# Mutating a nanobody against shikimate kinase

The target is shikimate kinase from Spirochaetota: MDILFLTGIKHSGKSNVGRSAVELLKGTHEIDFIDSDDLVQMLLPSSIGTLREFYTLFGKAAFMDLEFQAIEKFTRNCSDRLHVLATGGGVCDNGPVVELMKSTGKIIYLAVDETVLFHRIMRGGLPPFLSAENPELSFHTLFVERNARYRQVADFMVSLSDCRSIQENAEILAKTLAELIGSEEQCREIRSEQH

The starting nanobody, numbered sequentially along its chain, is: QVQLQQSGGGLVQAGGSLRLSCAASGRTSSISGMGWFRQAPGKEREFVGGIRLISGRTTYADSVRGRFTISRDDAKATVYLQMNSLKPEDTAVYYCATVVRRGGSGASGIDLIWGQGTQVTVSS

Structure prediction before any mutation:
């Protein structure tokens, strides 16, 4: 029971490109797209409010523990259908979730150029996680650290480009996912025949 | 092991004030924040406001901003909700809540801990 985990820095296209890629694959595969933030939100009573409010009130460490709880519950209870799960932008910092992803599926890093990501992040104004004095240097530090961590933990990497439409990037991702699914099925058939 | 004991509340006329208390006991070093919530009859429980215990930063729902104030007494491990300019629509059962991280097991997880609830009734 393998899950395909989409990872990457915030604004890399995990949700929009990932969801579109899964829609392309539904013609030939029984496949679902899931966002881990939805799984995490489902563990909270509606009275607690949003994940952003939870993070603000209780902090990163409590959020990472909740994130593990939500994903672990999903991996234990998910159907035999193929699942593509988009993860949070900071999931590489969550050691227990990284180990869970390695043991239950394959990790795919959606790589996007640093300058493209910086532009996307700054469209809404200066975010609170960047320094106001030098936001480009602040983001460069974050990008270098996160890119190195994602390359270290990922099984596969897919480069996405701002020169392509969302649909064109989704076609590239869907092709990579389909090849990965086919390779997994071929390996299982070989092992099954050896018994 | 964290328990929350609430106190305060009662009946007050519109425009009046009340102060609610939420005292934590047990392993209080494991809590990082405290939230206040309320549930009116026939409605879902809703967020009122909260405090980060390390920084002291507070946040409030729009419906209570400027009327309610959250403070703390670290020596007593107690968080307060000061409610001023009360309106009949503030009538509800008020709850405090915190999150406790599961520690020492190697498995991550959280437990959500609630106080017992305190009735606040604002007469018109």
């Amino acid at each position: 029971m393998d899950i395909l985990f989409l990872t990457g820095i915030k604004h890399s296209g995990k949700s929009n490109v990932g969801r579109s890629a899964v829609e392309l694959l539904k013609g030939t595969h029984e496949i679902d797209f899931i966002d881990s933030d939805d799984l995490v939100q489902m563990l909270l009573p509606s009275s607690i409010g949003t994940l952003r409010e939870f993070y603000t009130l209780f902090g990163k460490a409590a959020f990472m523990d909740l994130e593990f709880q939500a994903i672990e519950k999903f991996t234990r209870n998910c159907s035999d259908r193929l699942h593509v799960l988009a993860t949070g932008g900071g999931v590489c910092d969550n050691g227990p979730v990284v180990e869970l992803m390695k043991s239950t599926g394959k990790i795919i890093y959606l790589a996007v150029d640093e300058t493209v990501l910086f532009h996307r992040i700054m469209r809404g104004g200066l975010p609170p996680f960047l320094s106001a004095e030098n936001p480009e240097l602040s983001f460069h530090t974050l990008f270098v650290e996160r890119n190195a961590r994602y390359r270290q933990v990922a099984d596969f990497m897919v480069s996405l480009s701002d020169c392509r439409s969302i649909q064109e990037n989704a076609e590239i991702l869907a092709k990579t996912l389909a090849e990965l699914i086919g390779s997994e099925e071929q390996c299982r058939e070989i092992r099954s025949e050896q018994h | 092991q964290v328990q929350l004991q609430q106190s305060g509340g009662g009946l007050v006329q519109a425009g009046g004030s009340l102060r609610l208390s939420c005292a934590a006991s047990g392993r209080t070093s494991s809590i990082s924040g405290m939230g206040w919530f309320r549930q009116a009859p026939g409605k879902e429980r809703e967020f009122v406001g909260g405090i980060r215990l390390i920084s002291g930063r507070t946040t409030y729902a729009d419906s209570v901003r400027g009327r309610f104030t959250i403070s703390r007494d670290d020596a007593k491990a107690t968080v307060y909700l000061q409610m001023n300019s009360l309106k009949p629509e503030d009538t509800a059962v008020y709850y405090c809540a915190t999150v406790v991280r599961r520690g020492g097991s190697g498995a991550s997880g959280i437990d959500l801990i609630w106080g017992q609830g305190t009735q606040v009734t604002v007469s018109s």

All structures here are computed rather than measured, as is every judgment of whether a mutation strengthens, weakens or preserves binding.

## Design 1: I51Y

The I51Y variant is set against the parent sequence, meaning the best design so far, and its predicted binding is far inferior. I51, in the nanobody's CDR2, only grazes target L57, and with tyrosine there the complex cannot be modelled reliably. So slight a contact does not explain the loss; the larger ring may disturb the nanobody's own packing.

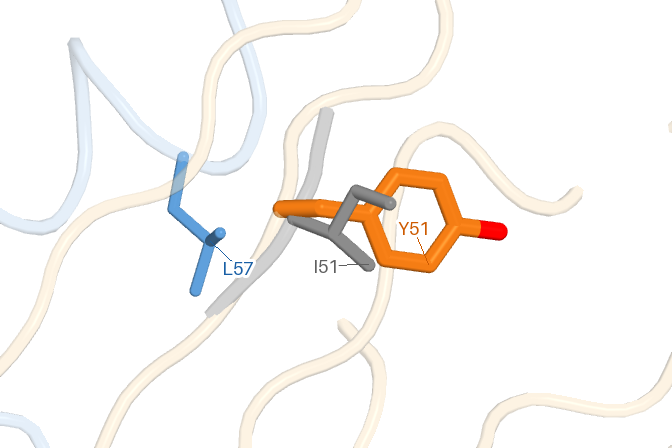
I51Y laid onto the parent's pose near target L57, with the old side chain gray, the new one orange and target residues blue. Each close-up shows one of several predicted models, with close polar atoms joined by dashes; the text counts only contacts that most of the models share.

## Design 2: S32N

Predicted binding with S32N worsens sharply. In CDR1, S32 makes a hydrogen bond to the backbone of target F58, whereas the variant has no dependable pose. Asparagine can also form hydrogen bonds, but its longer side chain may not reproduce the geometry of the serine hydroxyl.

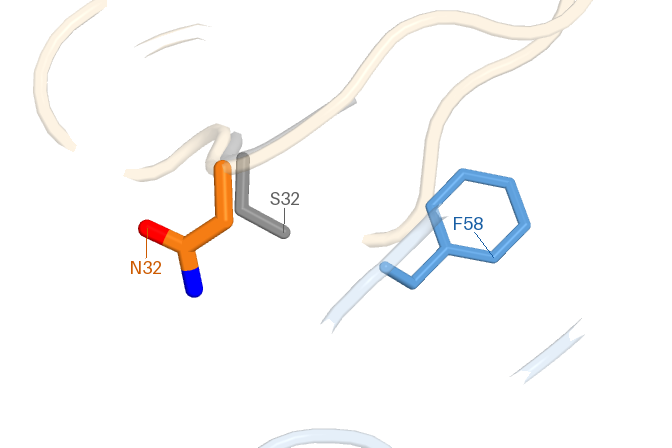
Close-up of S32N with target F58.

## Design 3: R101Y

Versus the parent sequence, R101Y is predicted to be much the weaker binder. R101, in CDR3, lies against target A61 and A62 and forms a salt bridge with target D65. No convincing complex emerges with tyrosine, which plausibly lacks both the charge and the flexible reach that these contacts require.

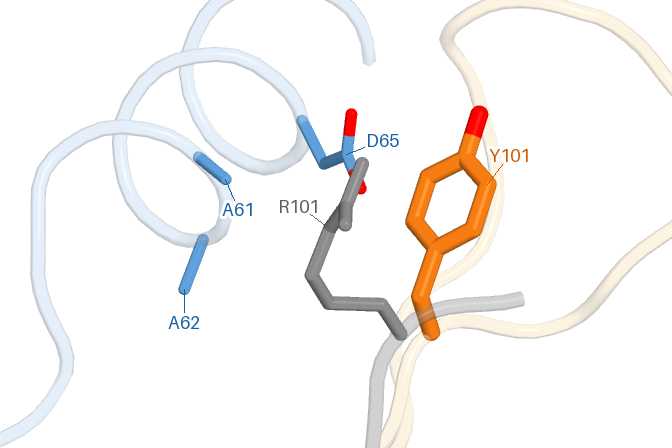
R101Y laid onto the parent's pose, with target A61, A62 and D65.

## Design 4: R101E

For R101E, the predicted affinity shows a steep decline from the parent sequence. The placement of the nanobody again becomes uncertain. Glutamate would bring a negative charge toward target D65, replacing attraction with repulsion. Since neutral tyrosine also fares badly, losing the arginine may be damaging enough even without that repulsion.

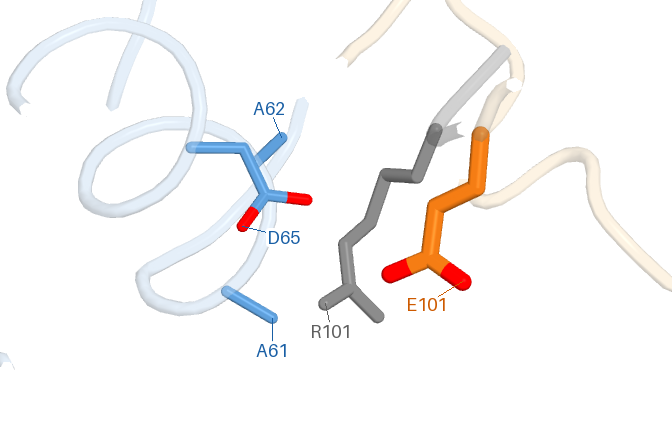
R101E laid onto the parent's pose, with target A61, A62 and D65.

## Design 5: V99W

When V99W is compared with the parent sequence, its computed binding is far poorer. V99, in CDR3, rests against two target rings, F54 and F58. Tryptophan is hydrophobic too, but it yields no trustworthy pose, perhaps because it cannot fit the space that valine occupies.

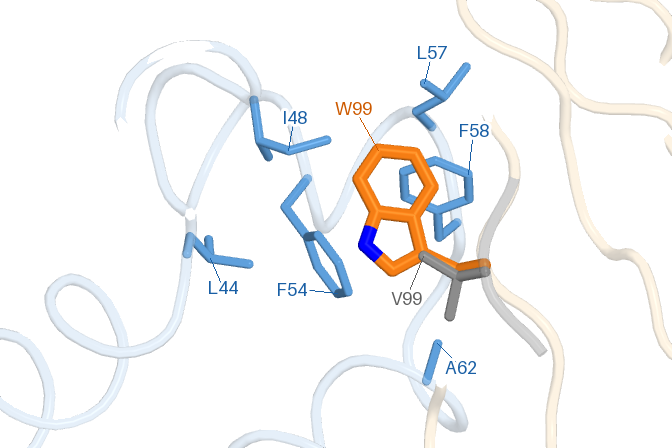
V99W laid onto the parent's pose, with target L44, I48, F54, L57, F58 and A62.

## Design 6: S32D

With S32D, predicted binding improves, and this design becomes the parent sequence. The serine's hydrogen bond to the backbone of target F58 disappears, and D32 makes no persistent contact with the target, so the contacts do not explain the gain. Aspartate is close in size to the asparagine tried earlier, which suggests that its negative charge matters, possibly through an effect on the loop's conformation.

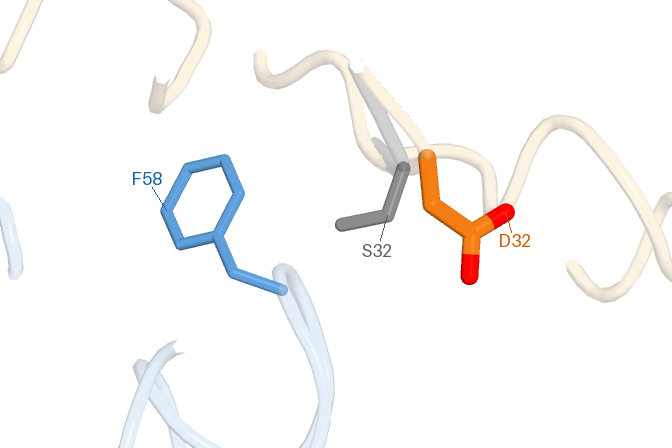
Close-up of S32D with target F58.

## Design 7: G106L

The G106L variant probably binds far more weakly than the parent sequence. G106, in CDR3, has no lasting contact with the target, yet leucine here leaves the binding pose unresolved. Glycine permits backbone angles that other residues disfavor, and the loop may depend on that freedom.

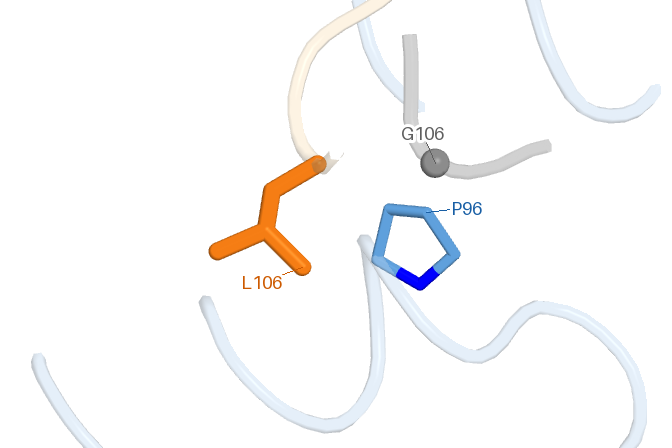
Close-up of G106L with target P96.

## Design 8: I110P

The affinity expected for I110P falls well below that of the parent sequence. In the parent, I110 of CDR3 sits against target A62, D65 and L66, and its backbone forms a hydrogen bond with target Q69. The variant gives no reliable complex. Proline removes the branched side chain, restricts the backbone and lacks an amide hydrogen, any of which could upset this arrangement.

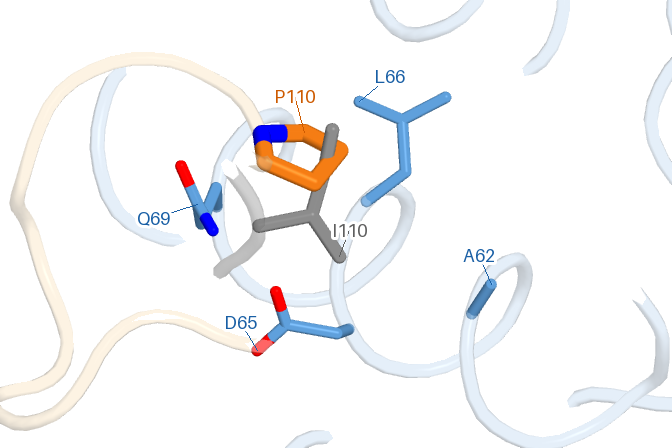
Close-up of I110P with target A62, D65, L66 and Q69.

## Design 9: G109L

Set against the parent sequence, G109L is far inferior in predicted binding. G109, also in CDR3, just brushes target D65 and Q69, and the leucine variant cannot be placed with confidence. A bulky nonpolar group may crowd these polar residues, or it may distort the loop next to the nanobody's I110.

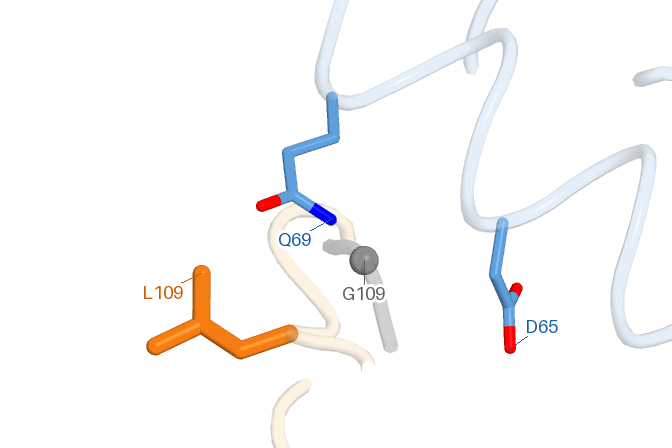
Close-up of G109L with target D65 and Q69.

## Design 10: L112W

Modelled binding with L112W improves, and the mutation joins S32D in the parent sequence. L112, in CDR3, contacts target P45 and I48. Tryptophan keeps both and also reaches target F54 and F58. Its broad indole ring probably covers more of this hydrophobic patch, linking a target loop to the neighboring helix.

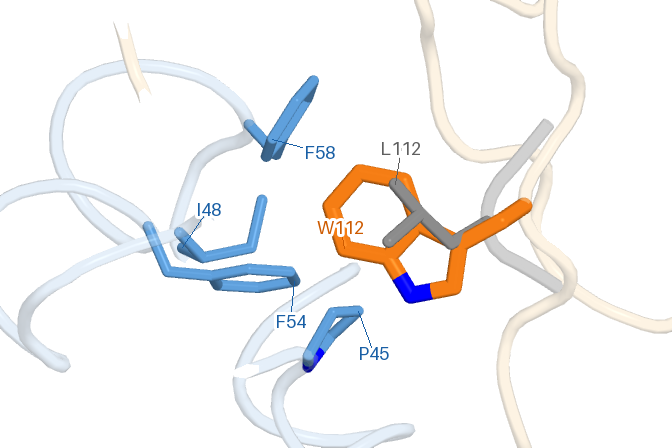
Close-up of L112W with target P45, I48, F54 and F58.

## Design 11: M34I

Versus the parent sequence, M34I is probably the stronger binder, and it is carried forward with S32D and L112W. Methionine and isoleucine at this CDR1 position both make only glancing contact with target L57 and F58. The gains appear elsewhere: nanobody D32 now meets target F58, nanobody R57 meets target T56, and nanobody T59 meets target L57. The more rigid, branched isoleucine may act indirectly, settling CDR1 and CDR2 against the target helix.

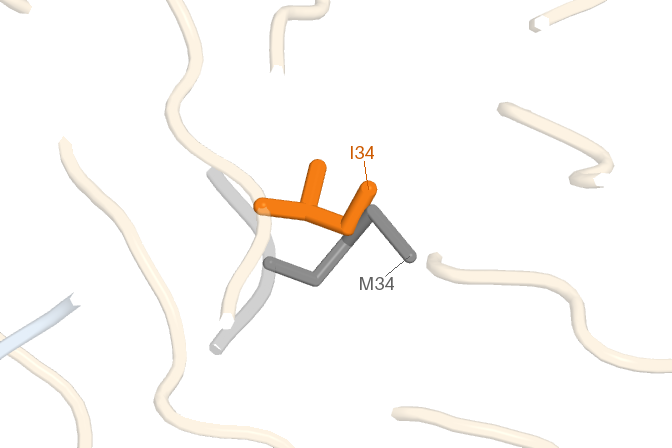
Close-up of M34I, with no target residue near enough to be drawn.

## Design 12: R52S

Predicted affinity for R52S shows no real departure from the parent sequence, which is retained. R52, in CDR2, lies against target L57 and forms a hydrogen bond to its backbone. Serine has only faint contact with target T56 and L57. The arginine's interactions therefore seem dispensable, a reminder that a modelled hydrogen bond need not contribute much.

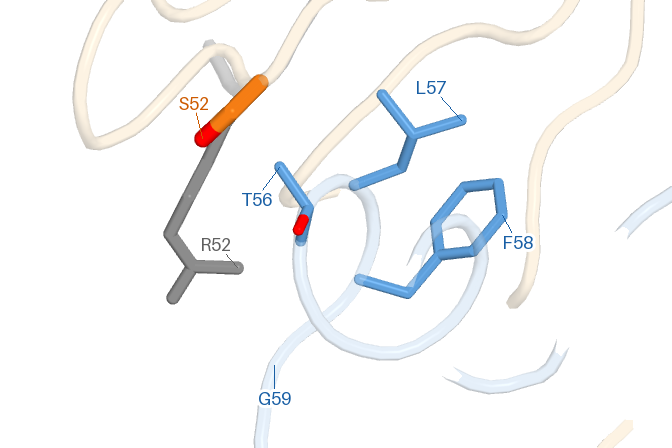
Close-up of R52S with target T56, L57, F58 and G59.

## Design 13: R52Y

R52Y is compared with the same parent sequence, and its computed binding is inferior. Tyrosine gives up the arginine's hold on target L57 and lies against target F58 and G59 instead. Nanobody F37 gains a contact with target S47, but the three contacts that arrived with M34I are lost. Because serine is tolerated, the likely cause is a rigid ring shifting the interface, more than the absence of arginine.

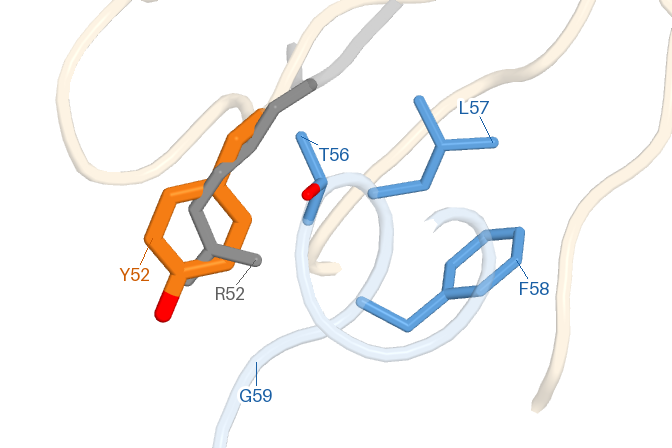
Close-up of R52Y with target T56, L57, F58 and G59.

## Design 14: V99M

With V99M, expected binding worsens greatly. Valine's contacts with target F54 and F58 give way to a complex with no well-defined pose. Methionine is nonpolar and slimmer than tryptophan, but it is longer than valine and unbranched. Hydrophobicity alone seems insufficient here, and shape probably matters as well.

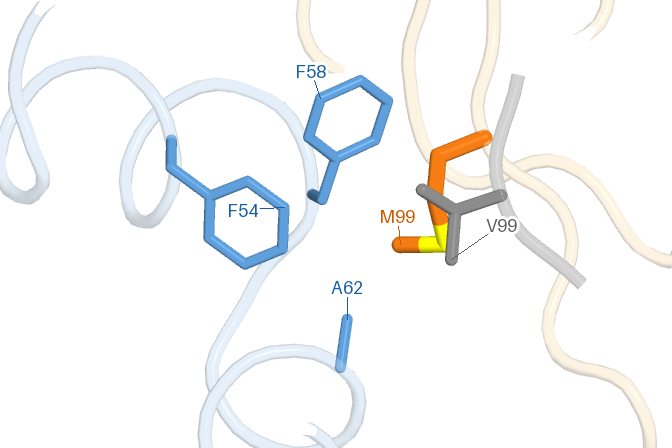
Close-up of V99M with target F54, F58 and A62.

## Design 15: W112F

Relative to the parent sequence, W112F is predicted to be a much weaker binder. In the current parent, W112 touches target P45, F54 and F58. Phenylalanine touches target P45, I48 and F54, but misses F58.

Elsewhere, nanobody F37 gains target S47, while three interactions disappear: nanobody D32 with target F58, nanobody F47 with target E53, and the hydrogen bond from nanobody R52 to the backbone of target L57. The smaller ring may be unable to span the patch, letting the nanobody shift.

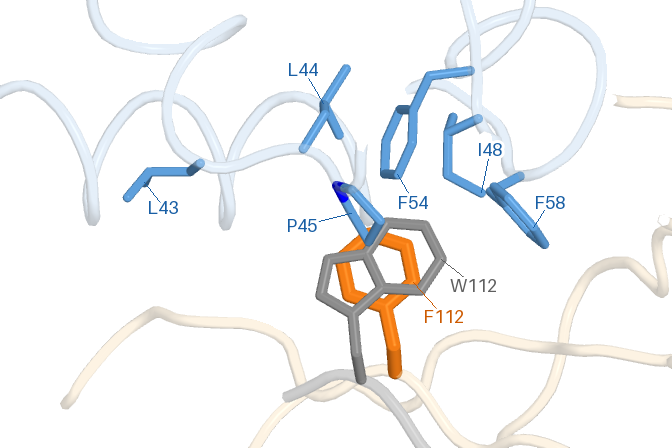
Close-up of W112F with target L43, L44, P45, I48, F54 and F58.

## Design 16: D32E

The affinity computed for D32E is about level with that of the parent sequence, so aspartate stays. Both side chains rest against target F58. Tolerance of the extra methylene fits the idea that negative charge counts for more than exact length here, although neither residue is seen to form a salt bridge with the target.

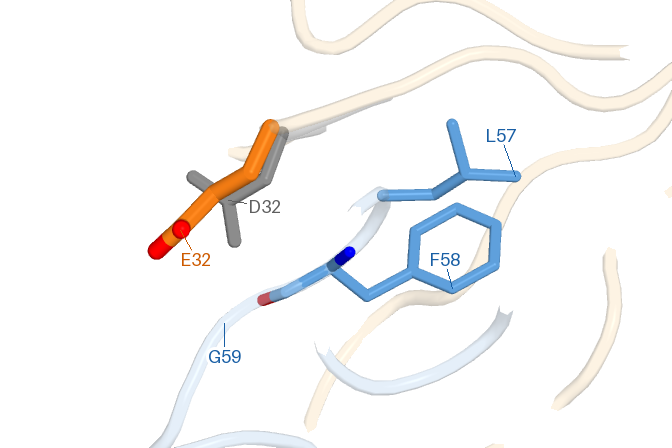
Close-up of D32E with target L57, F58 and G59.

## Design 17: V99S

When V99S is set against the parent sequence, its predicted binding is far poorer. Serine offers a small polar group where valine presents two methyl groups to target F54 and F58, and no credible pose results. With two larger residues and a smaller one all disfavored, the site appears to need a close, compact hydrophobic fit.

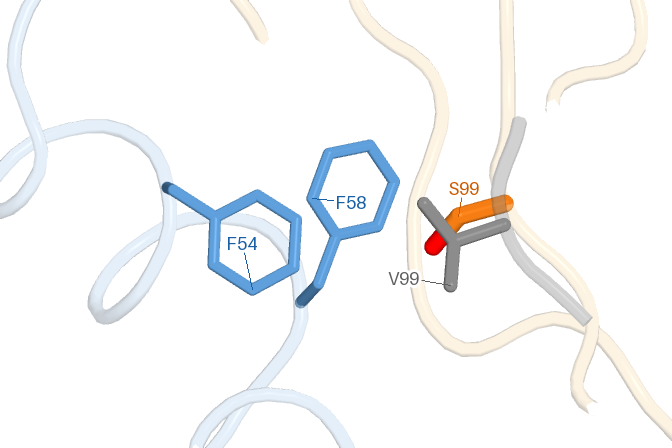
Close-up of V99S with target F54 and F58.

## Design 18: W112V

Predicted binding with W112V drops steeply. Tryptophan's contacts with target P45, F54 and F58 are replaced by an uncertain pose. Valine is probably too short to bridge these residues. Of the four side chains seen at this position, all hydrophobic, the largest is the one the predictions prefer.

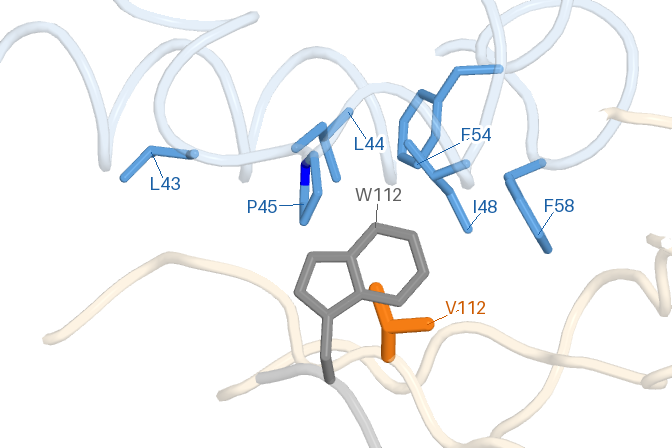
Close-up of W112V with target L43, L44, P45, I48, F54 and F58.

## The final design

The best design overall is design 11, which carries S32D, M34I and L112W. It is predicted to bind far better than the starting nanobody, and its interface is modelled with moderate confidence.

Its sequence is: QVQLQQSGGGLVQAGGSLRLSCAASGRTSSIDGIGWFRQAPGKEREFVGGIRLISGRTTYADSVRGRFTISRDDAKATVYLQMNSLKPEDTAVYYCATVVRRGGSGASGIDWIWGQGTQVTVSS

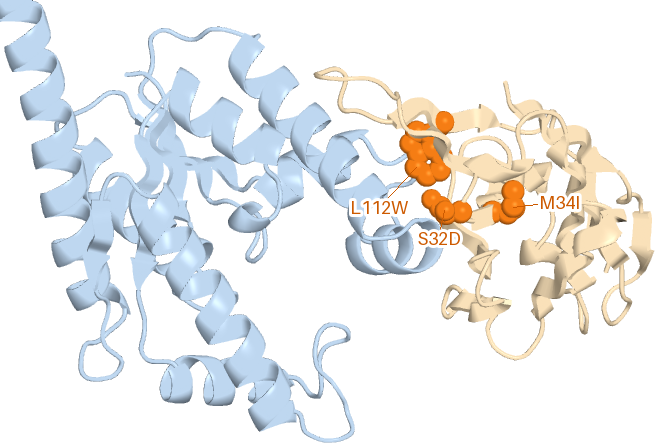
The whole final complex, with the target pale blue, the nanobody pale orange and the side chains that differ from the start as orange spheres.

## What this target wants from a binder

The predictions favor close hydrophobic coverage of target F54 and F58 and the nearby P45. Two nanobody positions supply it in different ways: 99 needs compact, branched valine, while 112 does best with the broad ring of tryptophan. Framework residues F37 and W114 also contact target P45, and E44 to F47 meet the same target loop, though none of these was mutated.

Along the adjacent target helix, the predictions favor nanobody R101, whose positive charge pairs with target D65, and nanobody I110, which contacts target F54 and L66 and makes a backbone hydrogen bond to target Q69. In CDR1 they favor an acidic residue at 32 and isoleucine at 34, both of which may help indirectly. Position 52 in CDR2 accepts arginine or serine.

The predictions disfavor tyrosine at nanobody positions 51 and 52, asparagine at 32, proline at 110, loss of the arginine at 101, and smaller replacements for W112. They also disfavor leucine in place of G106 or G109, so a position with little target contact should not be assumed free to change.